# Fitting an antibody Fv to a DUF1934 domain-containing protein

The starting design was an antibody Fv, a pair of heavy and light variable domains, with no well-defined position on its target, a DUF1934 domain-containing protein. All structures and binding outcomes here were computed, not measured.

Target sequence: MKRKVKISFQTTTFIQGQQPDAFSFDTEGDLYIKGSASYLRFKETHAHKQDVFSTMKWDGRELMLIRQGTIIMRQSFLAKEETYGRYVTPEASWETKARTDTLLVQLPTGAKQKGRIYVRYQFFLQGQLTGEHEIRLAVERIE

Starting design: VH: QITLKESGPTLVKPTQTLTLTCTFSGFSLNLLGVYISWIRQPPGKALEWLASIQIFPKKYYNPSLKSRLTVTKDTSKNQVVLTMTNMDPVDTATYYCARTRYGPISYWGQGTLVTVSS VL: DIQMTQSPSSLSTSVGDRVTITCRASQDTKNSPAWYQQKPGKAPKLLIYDTKRLQSGVASRFSGSGSGTDFTFTISSLQPEDVATYFCQQSGYQSDTFGQGTKLEIK

Computed backbone of the complex, before any changes:
Amino acid sequence: MKRKVKISFQTTTFIQGQQPDAFSFDTEGDLYIKGSASYLRFKETHAHKQDVFSTMKWDGRELMLIRQGTIIMRQSFLAKEETYGRYVTPEASWETKARTDTLLVQLPTGAKQKGRIYVRYQFFLQGQLTGEHEIRLAVERIE
Amino acid sequence: QITLKESGPTLVKPTQTLTLTCTFSGFSLNLLGVYISWIRQPPGKALEWLASIQIFPKKYYNPSLKSRLTVTKDTSKNQVVLTMTNMDPVDTATYYCARTRYGPISYWGQGTLVTVSS
Amino acid sequence: DIQMTQSPSSLSTSVGDRVTITCRASQDTKNSPAWYQQKPGKAPKLLIYDTKRLQSGVASRFSGSGSGTDFTFTISSLQPEDVATYFCQQSGYQSDTFGQGTKLEIK
């Protein structure tokens, strides 16, 4: 069963000695359950007509972020662990890694109308640390 | 803090090649969704987007100027370089480099005026 | 190629007035329009993105609206420091394009 949701998406990047770099947007998406996992799917719009469709898959322990568009990205997150991913463009493929400090996922399933996703992690692109990141989603069902 | 600064010649002669360097700090081109863009503005006129470049060698060019433009990067120096060939007096403008993240241009350099005259 | 037609080209009005500036795109802009303020001798400053989203640190008197090809930028109550040129921009395609600008002055 697919349910419509409102999403407030916020991301912050922390680089030592620099002011945090934050970005946010609001969108609508779909929340659905397939098998033992919950899926949250929504659209991000990028410059140069680069629509990106993001899927967050939650299985109760692992959060998997999948982005599809002119790029393809897969990155999993597990609390207090390092996990690997991949970033793919038409020109190249890069290994990614997330070292996750904090992971909280509370989806608006059952009787709950509101939920949230929070992840705080260090991100590595081809072995190079790119920064420390914070992703915050507020998710609310639109009946 | 995020900064961008344009450097290069302020006067070029017609037919010469313009080379401008954008030196930036406070962010990395390794961030997803981040582009450096070059935009120009003739005195008293509209902004015109020239080119954009991101961490993977994805480059975008204004199609009306594409044959004259090259954008390159050196991420180890936090620099992006614009080259524009066959300059003409109508190319006289303030040239900006700017950071784009997910579409809008949130951080701009101060700009550099390039005058093209004999 | 997408053309952004901005109107009016100039506007002179009084402190406290409501200001409206429009942009029309030659085709659907995929909700990409942004609005910039540019004061003389300065680089543009982002005010509104994704049609109606207010950039962080920007006063709430600025707003944006629209859909499809027709977009509107509004200042609800003009302040003296709002004297500037305003530009719209679309970024929904491979090329970014800007409107011609609207020069805003106070009588």

Numbering runs sequentially along each chain, not by an antibody scheme. Residues marked heavy or light belong to the binder. Each design was made from the best so far, called the parent sequence, and compared with it.

## The light chain and heavy loops H1 and H3

The first design combined light Y49L, in the framework, with light R53T, in CDR-L2, and the prediction was no gain, no loss. An aromatic ring and a positive charge gave way to smaller side chains, but neither version docked reliably. The starting design remained the parent sequence.

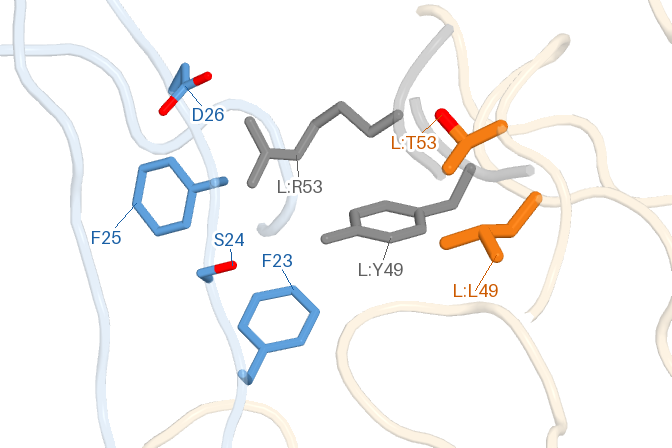
Light Y49L and R53T near target F23, S24, F25 and D26, with old side chains gray, new ones orange and target residues blue. Here and below, any dashes link polar atoms that lie close in one sampled model; only those that persist from model to model count as bonds in the text.

The light Q94K variant, modelled with the target, was seemingly no different as a binder. Adding a positive charge to CDR-L3 left the placement uncertain, and the substitution was not kept.

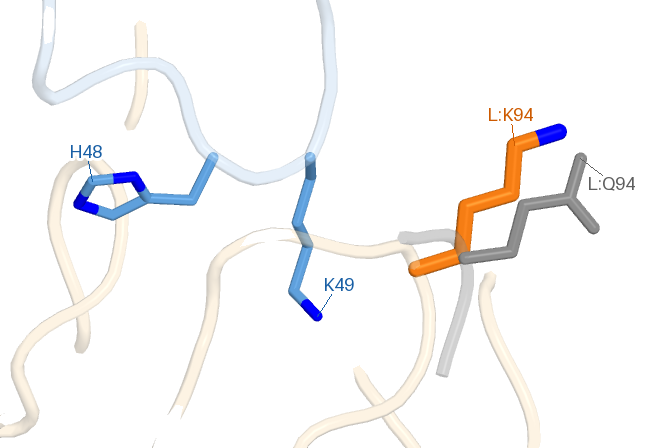
Light Q94K with target H48 and K49.

Heavy P104V with light R53S was expected to leave binding as it was. Removing proline's backbone constraint from CDR-H3 and a charge from CDR-L2 produced no settled complex, so the parent sequence stood.

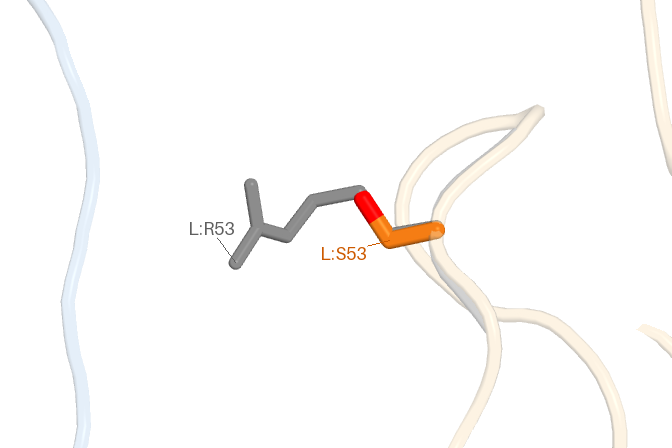
Light R53S, with the old binder laid onto the new pose and no target residue close enough to draw.

For heavy G26Q, in CDR-H1, the prediction was neither gain nor loss. Glutamine offered hydrogen-bonding groups that glycine lacks, but no partner could be assigned to them, and glycine stayed.

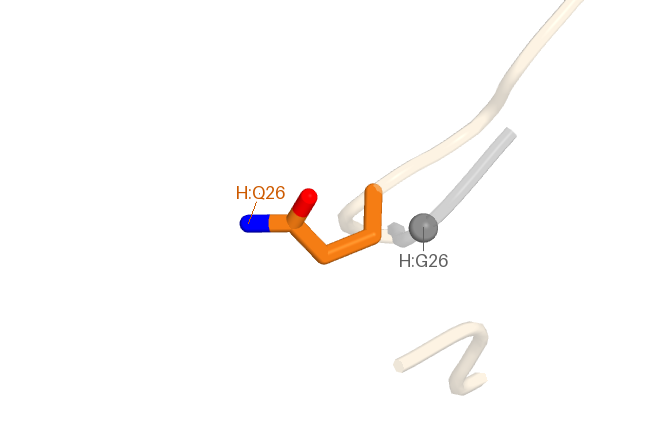
Heavy G26Q, with the old binder laid onto the new pose and no target residue within drawing range.

The variant carrying heavy R101S and G103T was seemingly a weaker binder when modelled, and was dropped. CDR-H3 lost a charge and a flexible glycine, but without a dependable pose neither loss could be blamed.

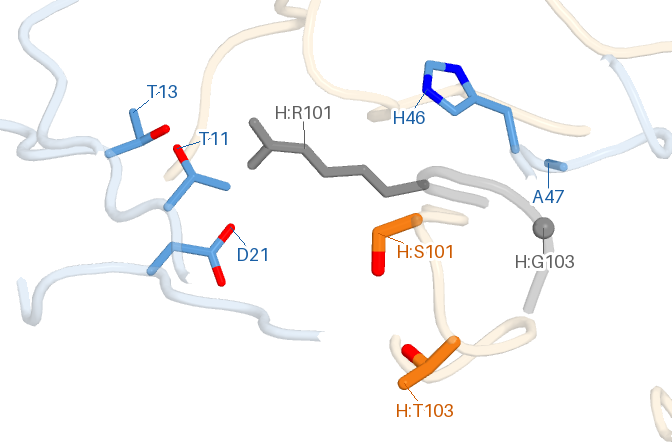
Heavy R101S and G103T with target T11, T13, D21, H46 and A47.

Light Y93W was expected to weaken binding and was set aside. It enlarged an aromatic side chain in CDR-L3, though no reliable contacts explained the result.

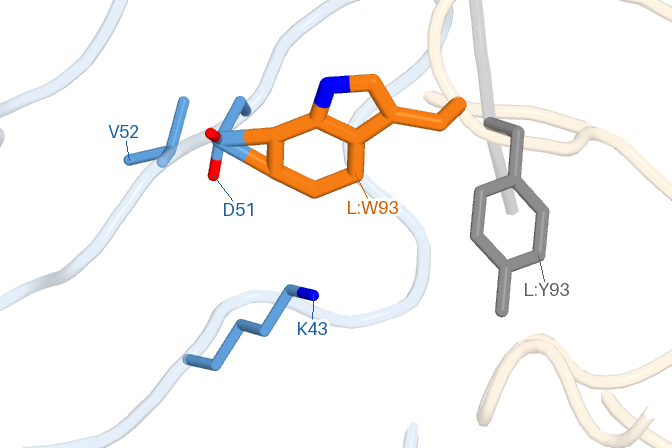
Light Y93W near target K43, D51 and V52, with the old binder laid onto the new pose.

The design with heavy G103D and light S91R and D96N was one to drop, predicted to bind worse. It rearranged charges across CDR-H3 and CDR-L3 and still lacked a clear pose. Both designs replacing heavy G103 fared worse, suggesting that glycine suited this loop, although neither isolated it.

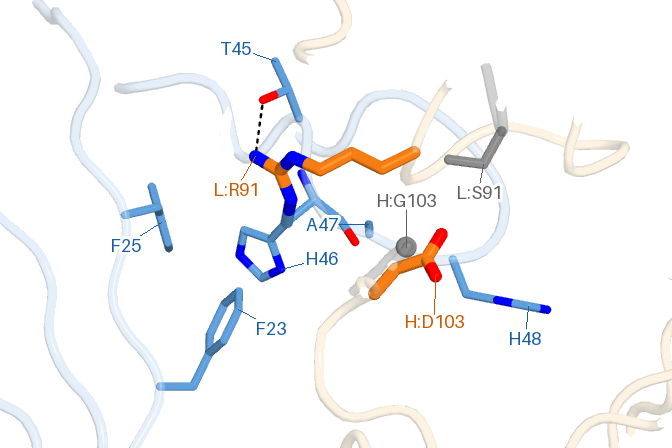
Light S91R and heavy G103D with target F23, F25 and T45 through H48.

## Heavy loops H1 and H2 and light loop L3

The heavy L32F and G33A variant, modelled with the target, was seemingly a stronger binder, and became the parent sequence. The Fv now had a defined pose. In CDR-H1, heavy F32 lay against target V52, R67 and Y87, with a backbone hydrogen bond to that tyrosine, while heavy A33 made no consistent contact. The broad phenyl ring plausibly suited a patch formed by valine, tyrosine and arginine's long side chain. Alanine may also have stiffened the loop, so the credit belonged to the pair.

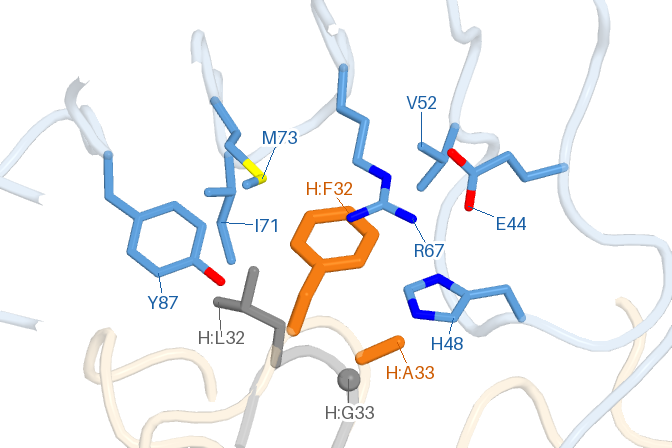
Heavy L32F and G33A with target E44, H48, V52, R67, I71, M73 and Y87.

Heavy G26A and Y35F with light S91I were expected to weaken binding. In the parent sequence, heavy Y35 rested against target H48 and hydrogen-bonded to it. Heavy G26 only grazed target I15 and Q18, as light S91 did target A47 and H48. The variant lost its defined pose and was discarded. Removing the tyrosine hydroxyl was a plausible cause, but the other substitutions could have contributed.

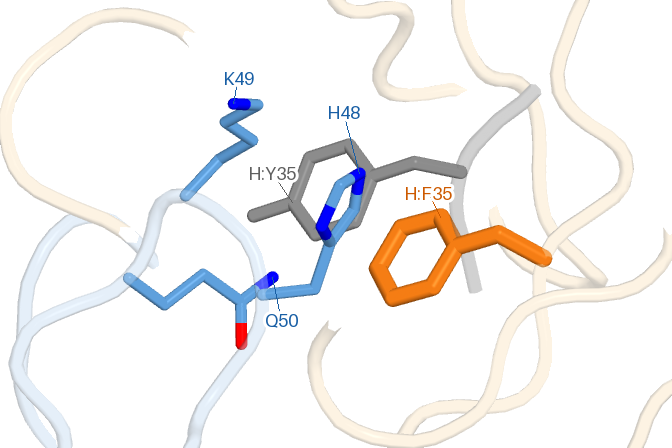
Heavy Y35F with target H48, K49 and Q50.

Heavy F56M, in CDR-H2, brought no predicted gain or loss. Phenylalanine had touched target I71, Y87, T89 and W94, whereas methionine met target Y87, F123 and L125 in a shifted pose. CDR-H1 gained hydrogen bonds to target T13, Q18 and R67, but heavy F32 left target Y87 and heavy Y102 lost its bond to target R67. These exchanges apparently cancelled, and phenylalanine stayed.

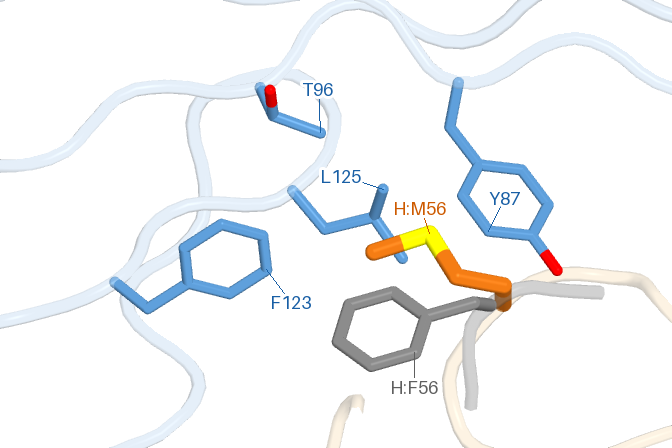
Heavy F56M near target Y87, T96, F123 and L125, with the old binder laid onto the new pose.

The modelled light Q94E variant was seemingly a stronger binder and was carried forward. Glutamate preserved the backbone hydrogen bond to target K49 and added packing against target H48. Elsewhere, heavy L31, heavy Y35 and light S32 gained contacts with target T13, Q50 and H46, respectively. A negative charge may have suited this lysine- and histidine-bearing loop, although light E94 showed no salt bridge. Lysine had brought no benefit here, albeit in a parent sequence without a settled pose.

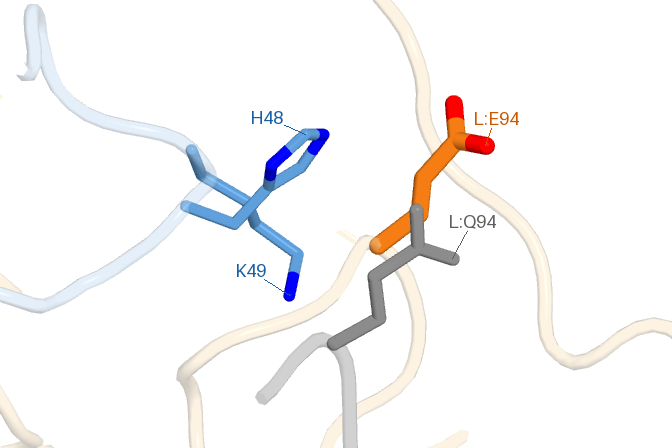
Light Q94E with target H48 and K49.

Heavy K58N was expected to leave binding unchanged and was not retained. This CDR-H2 lysine had no stable partner, and asparagine merely brushed target Q50 and T70. The pose moved, adding contacts with target Q18, A47 and E91 while giving up others with target T13, K49 and Q50, apparently an even trade.

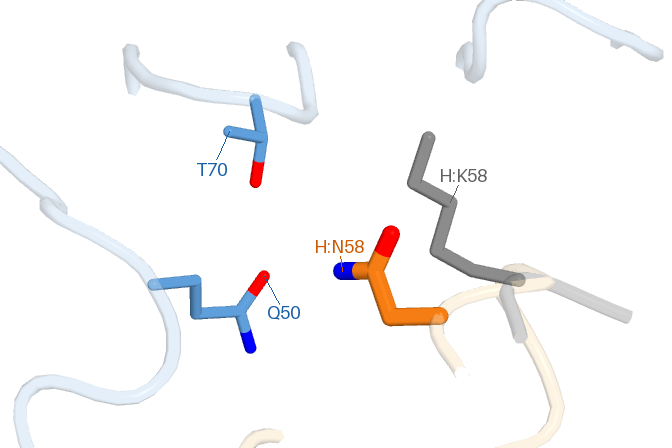
Heavy K58N with target Q50 and T70.

## The heavy loops and light loop L2

The design with heavy R101M and P104V and light Q55Y was a keeper, predicted to bind better. Heavy R101 had formed a hydrogen bond to target T13 and a salt bridge with target D21, while the other two positions had no lasting contacts. Now all three new side chains gathered on target F23, and light Y55 hydrogen-bonded to target D21.

Covering an aromatic ring while still giving the aspartate a partner probably outweighed the arginine's lost bonds. However, the pose also shifted, bringing heavy F32 onto target E44, A47 and H48 and away from target M73. No single substitution could be credited, and heavy P104V had already appeared in a neutral design.

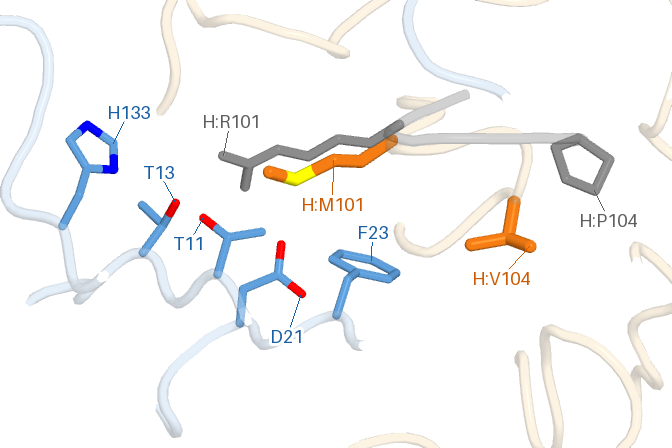
Heavy R101M and P104V with target T11, T13, D21, F23 and H133.

The heavy N30L variant, modelled in the complex, was seemingly a stronger binder and became the parent sequence. Asparagine had leaned on target L125, and leucine reached target W94 as well. Replacing a polar amide with a hydrocarbon of similar size likely suited these nonpolar neighbours. Heavy F56 and P57 also gained packing against target H48 and P90, respectively.

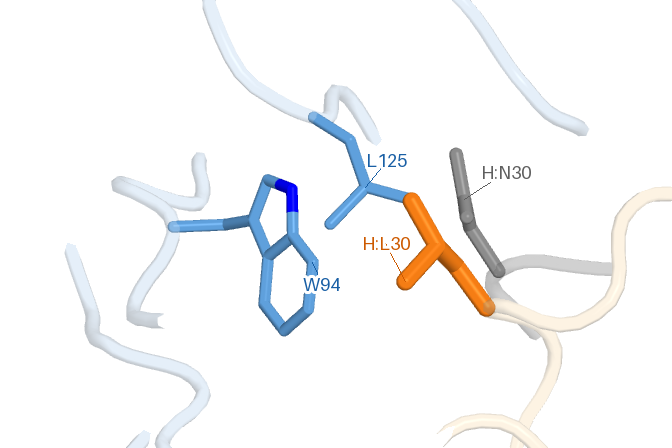
Heavy N30L with target W94 and L125.

Heavy Y35Q and Y102L with light S56E were expected to weaken binding greatly, and were rejected. Heavy Y35 had lain against target H48 and K49. Heavy Y102 had covered target T11, F25 and A47 and hydrogen-bonded to target E44, while light S56 only skimmed target Q19, P20 and A22. The variant could no longer be placed reliably. Losing two well-packed rings was the likeliest cause, though the added charge was not tested separately.

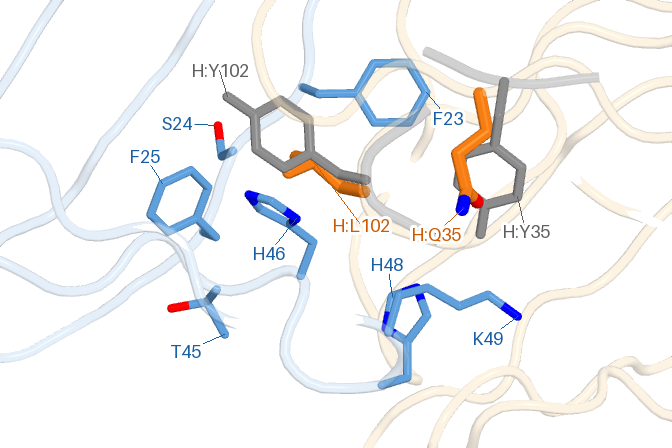
Heavy Y102L and Y35Q with target F23 through F25, T45, H46, H48 and K49.

The design combining heavy L30G and Q54G with light R53T was predicted to bind worse, and was dropped. Heavy G30 barely reached target Y87 and L125, giving up leucine's packing. Heavy Q54 had nestled against target H48 and hydrogen-bonded to its side chain and backbone, all of which glycine lost. Light R53 had formed a salt bridge with target D26, besides touching target S24 and bonding to its backbone; threonine only grazed that serine. New packing on target T130 and F23 apparently could not compensate. Replacing light R53 had been neutral in earlier combinations, but those preceded any defined interface.

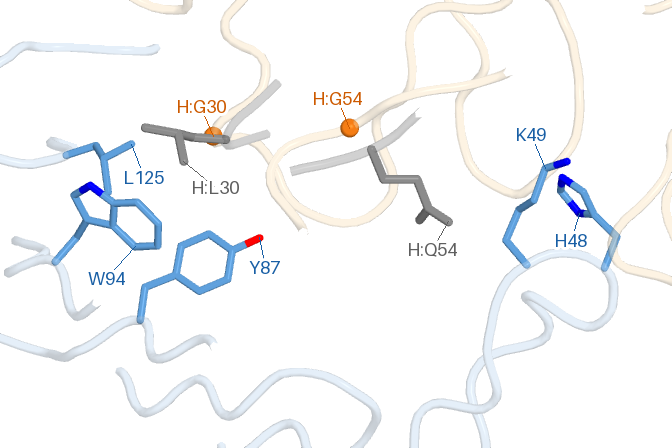
Heavy L30G and Q54G with target H48, K49, Y87, W94 and L125.

## The whole interface

The best design carried heavy N30L, L32F, G33A, R101M and P104V with light Q55Y and Q94E. It was predicted to bind far better than the start, with moderate confidence in its interface.

Final design: VH: QITLKESGPTLVKPTQTLTLTCTFSGFSLLLFAVYISWIRQPPGKALEWLASIQIFPKKYYNPSLKSRLTVTKDTSKNQVVLTMTNMDPVDTATYYCARTMYGVISYWGQGTLVTVSS VL: DIQMTQSPSSLSTSVGDRVTITCRASQDTKNSPAWYQQKPGKAPKLLIYDTKRLYSGVASRFSGSGSGTDFTFTISSLQPEDVATYFCQQSGYESDTFGQGTKLEIK

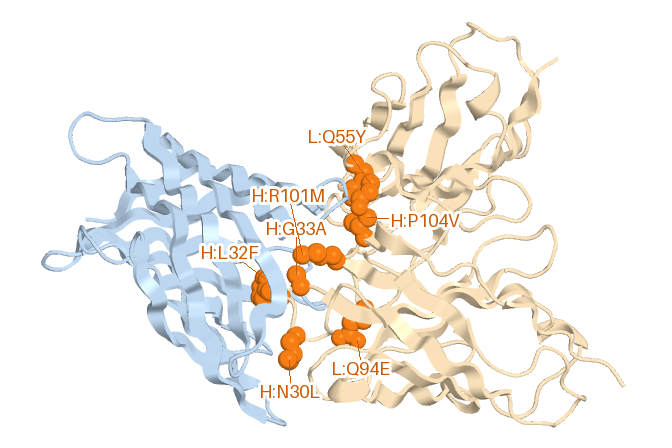
The final complex, with the target pale blue, the binder pale orange and side chains that differ from the start as orange spheres.

The predictions favored nonpolar cover for the target's hydrophobic patches: leucine at heavy 30 against target W94 and L125, phenylalanine at heavy 32 against target V52 and I71, and heavy I55 against target Y87 and W94. Target F23 was best served by heavy M101 with light Y49 and Y55. Heavy 56 tolerated either phenylalanine or methionine.

Around these patches they favored matched polar partners. Heavy Y35 and Q54 held target H48, acidic light E94 and D96 lay beside target K49, and heavy Y102 combined ring packing with a bond to target E44. Heavy R99, light R53 and heavy K73 balanced target D21, D26 and E91, respectively. The changes to avoid, judging from combined substitutions, were replacing the tyrosines at heavy 35 and 102, cutting contact residues back to glycine, and giving heavy G103 a side chain.